# Nanobody substitutions against a sulfur carrier subunit

The target is the molybdopterin synthase sulfur carrier subunit from Actinomycetota.

Target sequence: MAKALVRLPVGIAGPEGPARLECEGRTVGDALAACVAGQPRLRTRIFREDGSVWVGIFVNGHNIRQGGGLDTPLRDGDEIRLLPPIAGG

Starting nanobody, numbered sequentially along the chain: QVQLQESGGGLVQAGDSLRLSCTTSGSISSSMRFGWFRQAPGEEREFGASIFFADFANYADSVKGRFTISRDNAKNTVYLQMNSLKAEDTAVYYCAADRAWFSSGESAYKYWGQGTQVTVSS

The two are predicted to dock like this:
Amino acid sequence: MAKALVRLPVGIAGPEGPARLECEGRTVGDALAACVAGQPRLRTRIFREDGSVWVGIFVNGHNIRQGGGLDTPLRDGDEIRLLPPIAGG
Amino acid sequence: QVQLQESGGGLVQAGDSLRLSCTTSGSISSSMRFGWFRQAPGEEREFGASIFFADFANYADSVKGRFTISRDNAKNTVYLQMNSLKAEDTAVYYCAADRAWFSSGESAYKYWGQGTQVTVSS
């Protein structure tokens, strides 16, 4: 179990939601699940109905999509930054 | 590599309950998504239920309220509890899994079992 700092832009947290949360987990996925357990409104802001992720996720500045995805391991003090979906293509 | 094996199918009467099991081999993490799909004769395979992060479940409207997906990570097993079975639930039931966290839809499921037959008679 690692304590990670999750940074939430206003587009994800909402105008009155927290900009930062401490969430525990062995992996990015576990930590995000813990965040949602404590802040249930985040579920639909991070995950589609089928459980897929529609936000960008960076751990210590690295995009998890190009690495271990949600199985990316965490250490205490790691920073998880969420970014809103990028429009269009 | 993940391999899936369904069990627990059989012949039951309408109104009965049945629990399907999907035993997994390989490394299972809380971030894997598991799903149950079904295919009746002459029909396209359809989504039934999925489980993600253990706490998130999603169900097709046709089974919502009657079916419950769950998992036991210590046993590497995903379950589908089917209550109040109807004749139209007759199908081959498939367990499926994926690690395609950023892709949605049935096509994201990479790993599939061989299926188990469920037959509901009136």

All structures and binding effects here come from computation, with none measured experimentally.

## The CDRs and the target's loops and helices

Q: Round 1 makes S50→D + R99→S + S103→I in the binder. The old residues only graze target D50, D71 and S52, respectively. What happens?

A: A large loss is predicted, so the starting design remains the parent sequence. The variant has no reliable pose. Such light contacts explain little, though adding an acid and removing a base near target aspartates may be unfavorable.

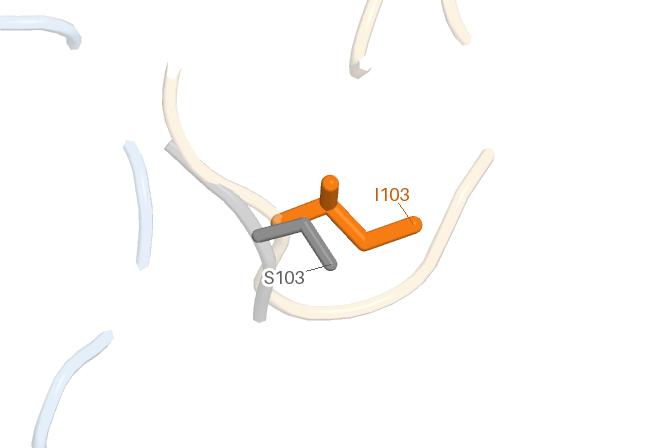
Binder S103→I overlaid on the parent's pose, with the old side chain gray, the new one orange and no target residue (blue in close-ups) near enough to draw. Throughout, dashed lines are the polar contacts of just the one model drawn; the text counts only contacts that most of the models share.

Q: Binder S29 hydrogen-bonds to target D71, F56 rests against target V36 and R43, and S104 skims target R48, D50 and S52. How does S29→G + F56→E + S104→R fare?

A: It underperforms badly in silico and is dropped. The model cannot place it with confidence. Glycine has no hydroxyl to offer and glutamate replaces a nonpolar face with a charge, so either could contribute.

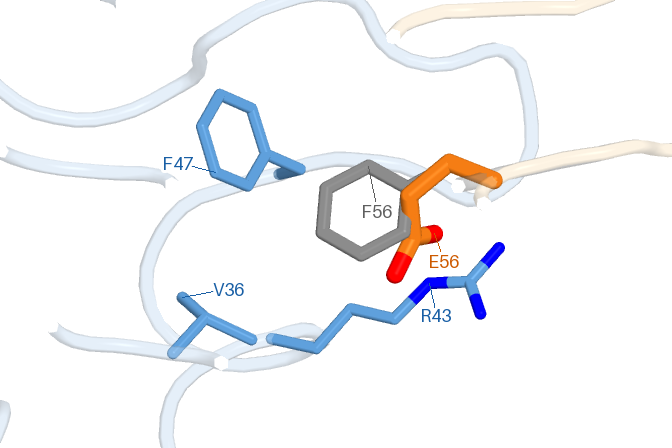
Binder F56→E overlaid on the parent's pose, near target V36, R43 and F47.

Q: Round 3 tries S31→K + F52→L + S104→R. Binder S31 touches target L70 and hydrogen-bonds to D71, F52 lies on target F47 and G51, and S104 is peripheral. What is the effect?

A: The set is predicted to weaken binding greatly, and the parent sequence stands. No dependable pose emerges. Lysine may be too long for the serine's niche, but its effect is not isolated.

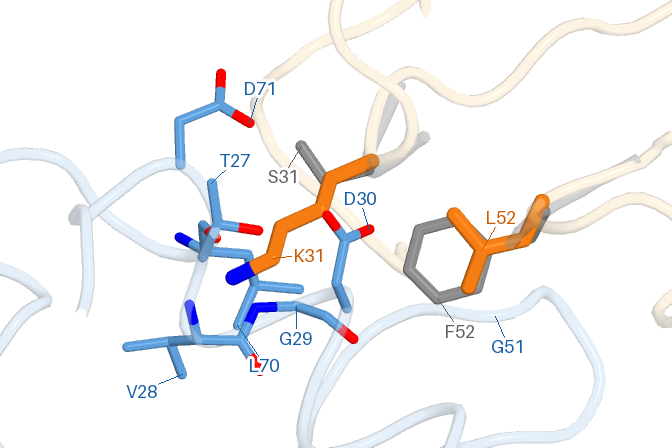
Binder S31→K and F52→L overlaid on the parent's pose, with target residues including G51, L70 and D71.

Q: What about F52→V + F56→E + R99→Y? Binder F52 covers target F47 and G51, F56 meets target V36 and R43, and R99 just reaches target D71.

A: This variant is far less likely to bind, by the model, and is set aside. Its placement is uncertain. Removing both CDR2 rings together may strip away too much packing.

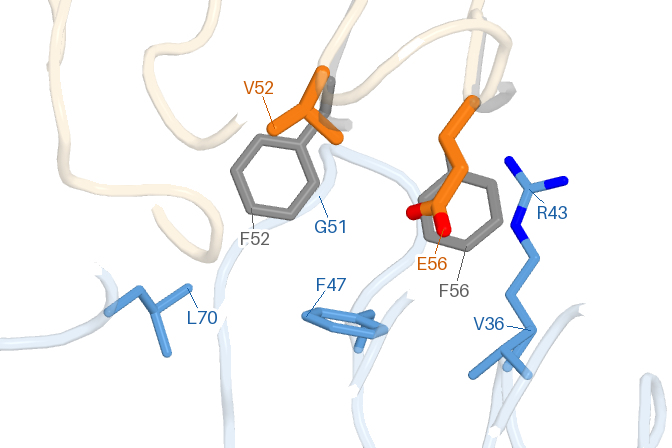
Binder F52→V and F56→E overlaid on the parent's pose, near target V36, R43, F47 and G51.

Q: Binder S30 hydrogen-bonds to target D30, R33 forms a salt bridge and backbone hydrogen bond with target D50, and F53 nestles among target G29, A33, F47 and L70. What follows from S30→N + R33→H + F53→Y?

A: A predicted loss leaves the parent sequence unchanged. The pose is too doubtful to give contacts. Histidine is shorter than arginine and mostly neutral, while tyrosine brings a hydroxyl to a nonpolar patch; both are plausible costs.

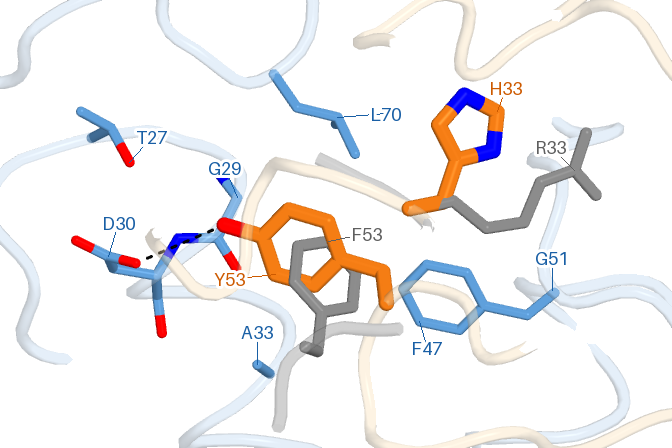
Binder R33→H and F53→Y, with target residues including G29, A33, F47 and L70.

Q: Round 6 is S30→R + S31→D + F102→A. The binder serines hydrogen-bond to target D30 and D71, and F102 leans on target V53, I64 and R65. How does it compare?

A: It is predicted to be severely damaging and goes no further. No convincing complex forms in the model. Alanine probably leaves the ring's space empty, and the new aspartate may repel target D71.

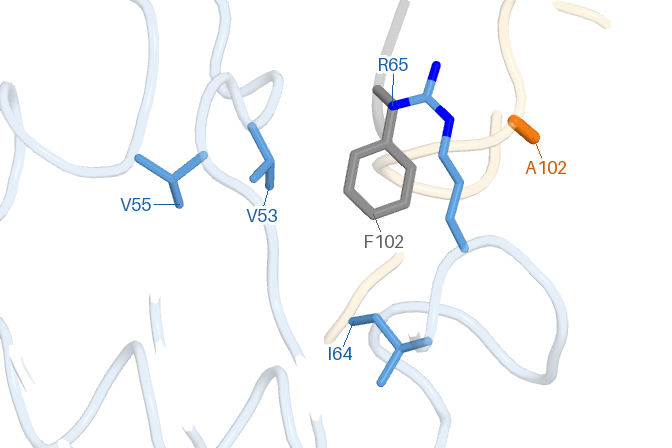
Binder F102→A overlaid on the parent's pose, facing target V53, V55, I64 and R65.

## Around the target's F47–V55 loop

Q: Binder N58 sits against target E49, and the backbone of G105 hydrogen-bonds to target D50. What does N58→F + G105→S do?

A: The pair brings a large predicted loss and is discarded. The model finds no trustworthy arrangement. A phenyl ring may suit this acidic loop poorly, or the binder's CDR3 may need glycine's flexibility.

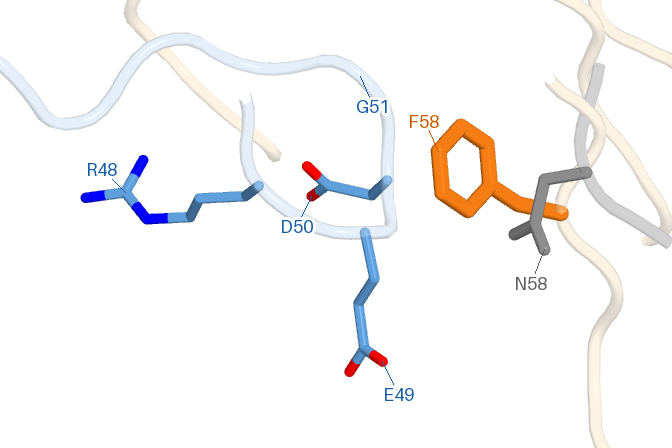
Binder N58→F beside target R48, E49, D50 and G51.

Q: Round 8 pairs A57→Q + W101→Y. Binder A57 brushes target R43, while W101 spreads across target G68, G69, L70 and D71 and makes a backbone-to-backbone hydrogen bond with V53. What results?

A: The variant underperforms in silico, so W101 and A57 stay. Q57 gains a backbone hydrogen bond to target R43. Y101 keeps the bond to target V53 but packs only against G69, suggesting that the smaller ring covers too little surface.

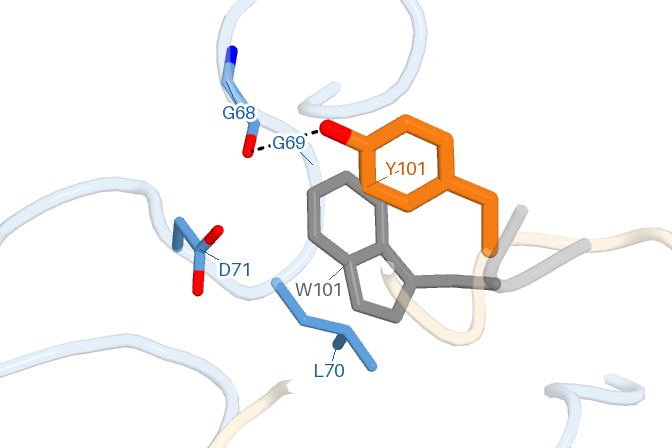
Binder W101→Y beside target G68, G69, L70 and D71.

Q: Binder F52 contacts target F47 and G51, F102 contacts target V53, I64 and R65, and E106 has no lasting contact. How does F52→R + F102→W + E106→R perform?

A: It gives a predicted gain and becomes the parent sequence. R52 forms a salt bridge with target D50, hydrogen-bonds to its backbone and lies along G51 and S52. W102 packs against target V53, V55 and R65, with a backbone hydrogen bond to R48. R106 still has no steady partner.

Elsewhere, binder D55 gains a salt bridge to target R43, while binder R33 loses its bond to the backbone of target D50. Better charge pairing and a broader ring may both help, though the credit cannot be divided.

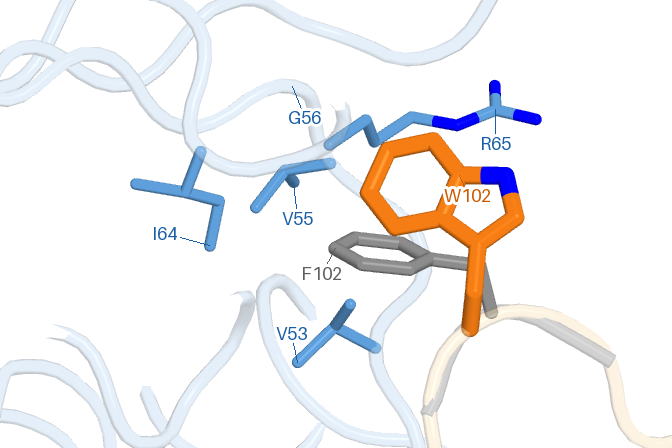
Binder F102→W among target V53, V55, G56, I64 and R65.

Q: Round 10 tests R52→L + N58→F + S103→V. Binder R52 grips target D50, N58 hydrogen-bonds to the backbone of target E49, and S103 grazes target R48. What happens?

A: Binding is predicted to weaken sharply, and all three are rejected. The pose is unresolved. Every new side chain is nonpolar, probably a poor match for this charged loop.

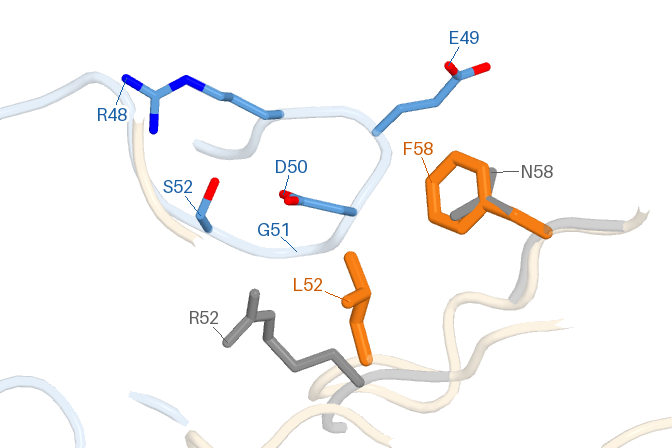
Binder R52→L and N58→F overlaid on the parent's pose, along target R48 through S52.

Q: Binder S29 hydrogen-bonds to target D71, and R33 has a salt bridge to target D50. How does S29→R + R33→I fare?

A: By the model it is much less likely to bind, and the parent sequence is retained. It cannot be positioned reliably. Isoleucine cannot form the salt bridge, and arginine may overshoot where a short serine fits.

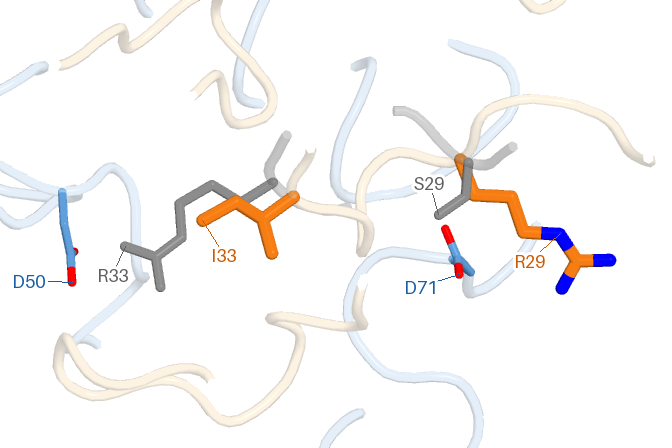
Binder S29→R and R33→I with target D50 and D71.

Q: Round 12 makes R52→T + S104→R. Binder R52 engages target D50, G51 and S52, whereas S104 scarcely meets target R48. What is the outcome?

A: The pair outperforms the parent sequence in silico and replaces it. T52 packs against target F47 and G51. R104 forms a salt bridge with target D50 and lies against R48 despite their like charges. Binder A54 gains contact with target A33 and F47, while binder R33 loses its salt bridge and S31 its bond to target D71.

R104 may take over the charge pairing. Its appearance in rounds 2 and 3 shows that a substitution cannot be judged from one combination.

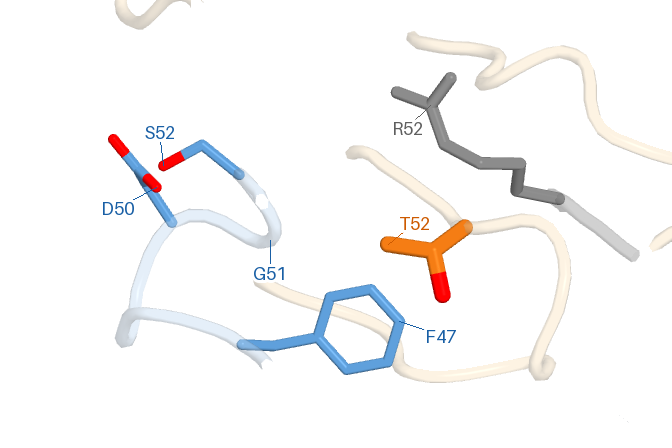
Binder R52→T near target F47, D50, G51 and S52.

Q: Binder S50 lightly touches target D50, N58 contacts target E49 and D50, and R99 now forms a salt bridge with target D71. What comes of S50→M + N58→F + R99→Y?

A: The predicted loss is large, and nothing is carried forward. No credible pose is found. Tyrosine forfeits the salt bridge, and N58→F again accompanies a loss, although it is never tested alone.

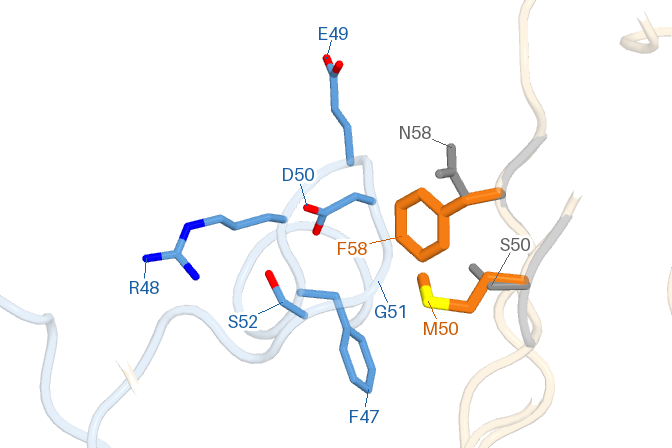
Binder S50→M and N58→F overlaid on the parent's pose, along target F47 through S52.

## Target L70 and its surroundings

Q: Round 14 combines S31→T + R104→S. Binder S31 rests on target L70, and R104 contacts target R48 and forms a salt bridge with D50. How does it compare?

A: It is predicted to weaken binding and is not kept. T31 touches target L70 and hydrogen-bonds to D71, S104 hydrogen-bonds to target D50 and S52, and binder R33 regains its bond to the backbone of target D50. These additions apparently do not make up for the arginine's charge and packing.

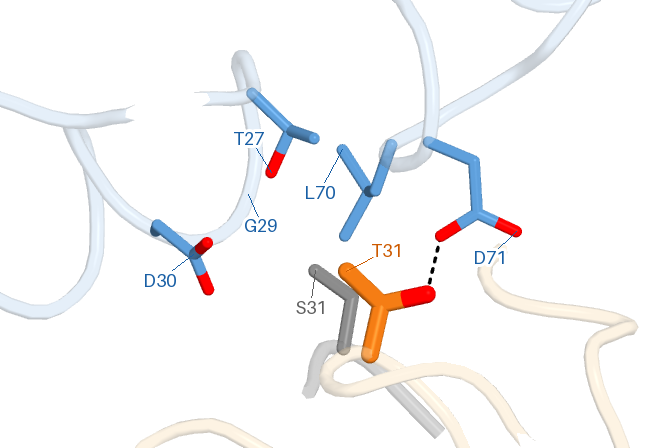
Binder S31→T near target T27, G29, D30, L70 and D71.

Q: Binder R33 now only skirts target D50, G51 and S52, while F53 is surrounded by target G29, L32, A33, F47 and L70. What does R33→F + F53→H do?

A: The model predicts heavy damage, so the parent sequence holds. The binding geometry is unclear. As with tyrosine in round 5, a more polar ring may suit this patch poorly, but position 33 changes both times too.

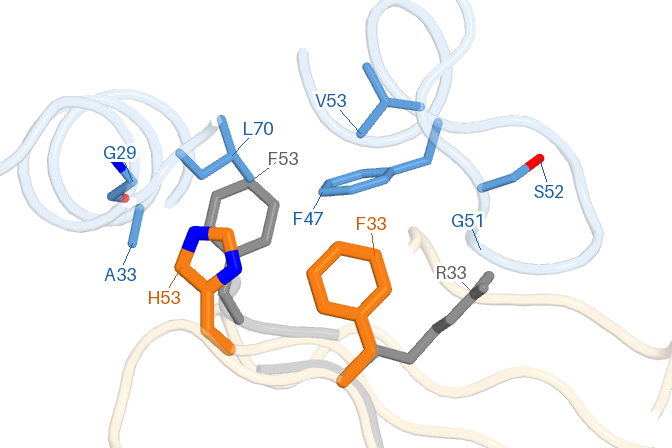
Binder R33→F and F53→H overlaid on the parent's pose, with target residues including A33, F47, G51 and L70.

Q: Round 16 is S31→T + T52→R + A54→L. Binder S31 touches target L70, T52 touches target F47 and G51, and A54 touches target A33, V36 and F47. What results?

A: The combination is predicted to be advantageous and becomes the parent sequence. T31 adds a hydrogen bond to target D71. R52 bonds to the backbone of target D50 and lies along G51 and S52. L54 packs against target A33 and F47, with a backbone hydrogen bond to R43. Binder S30 loses its bond to target D30.

Leucine may fill the nonpolar surface better. T31 also appears in round 14's loss, so its own contribution is uncertain.

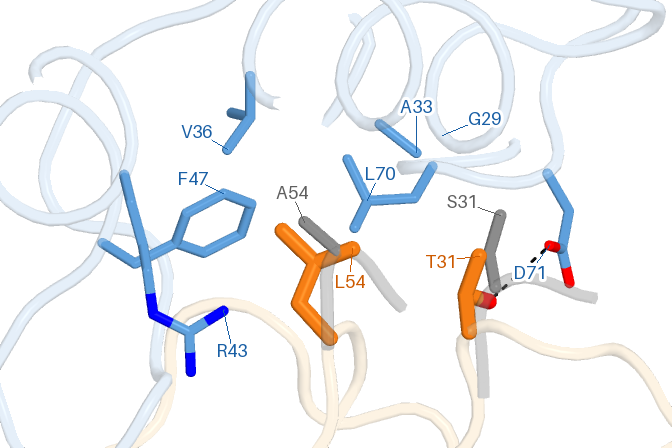
Binder S31→T and A54→L, with target residues including A33, R43, F47, L70 and D71.

Q: Binder L54 meets target A33, F47 and R43. W102 now packs against target V53, I57, I64, R65 and G69 and hydrogen-bonds with R48 and the backbone of V55. How does L54→A + W102→F fare?

A: It underperforms in silico and is dropped. A54 holds no steady contact. F102 keeps most of the packing but loses target I57 and the bond to V55, having no ring NH to donate. Binder S30 and R33 regain bonds to target D30 and D50, yet the larger side chains seem to matter more.

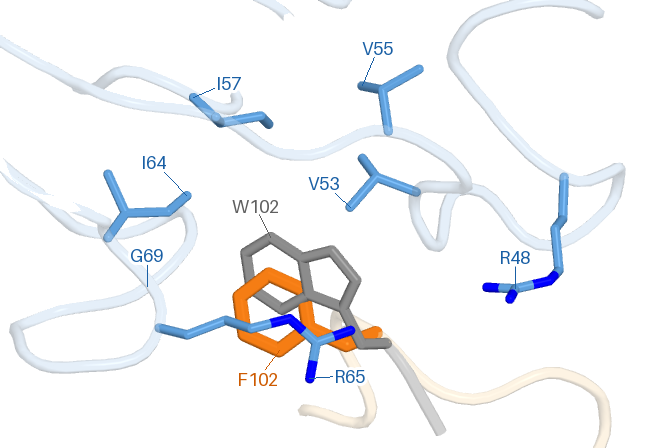
Binder W102→F among target R48, V53, V55, I57, I64, R65 and G69.

## The whole interface

The best design comes from round 16 and carries S31→T + F52→R + A54→L + F102→W + S104→R + E106→R. It is far more likely to bind than the start, by the model, and its predicted interface is confident.

Final nanobody: QVQLQESGGGLVQAGDSLRLSCTTSGSISSTMRFGWFRQAPGEEREFGASIRFLDFANYADSVKGRFTISRDNAKNTVYLQMNSLKAEDTAVYYCAADRAWWSRGRSAYKYWGQGTQVTVSS

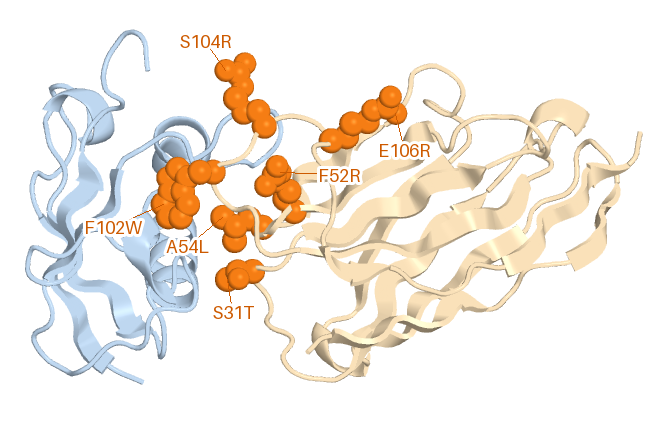
The final complex, with the target pale blue, the binder pale orange and side chains that differ from the start as orange spheres.

The predictions favor large CDR3 aromatics: binder W101 across target G68–D71, and W102 against target V53, I57, I64 and R65. In CDR2 they favor nonpolar F53 and L54 around target F47, with F56 reaching target R43.

The target's acidic residues appear to prefer polar or basic partners. Binder S29, T31 and R99 converge on target D71, while R52 and N58 hydrogen-bond to the backbone of target D50. Threonine also serves at binder position 52 alongside R104, which is favored despite lying near target R48.

The predictions argue against shrinking binder 101 or 102, making 53 more polar, placing glutamate at 56, phenylalanine at 58 or leucine or valine at 52, and replacing R33 or R99. Each of these cautions rests on combined substitutions, so none is established for a position alone.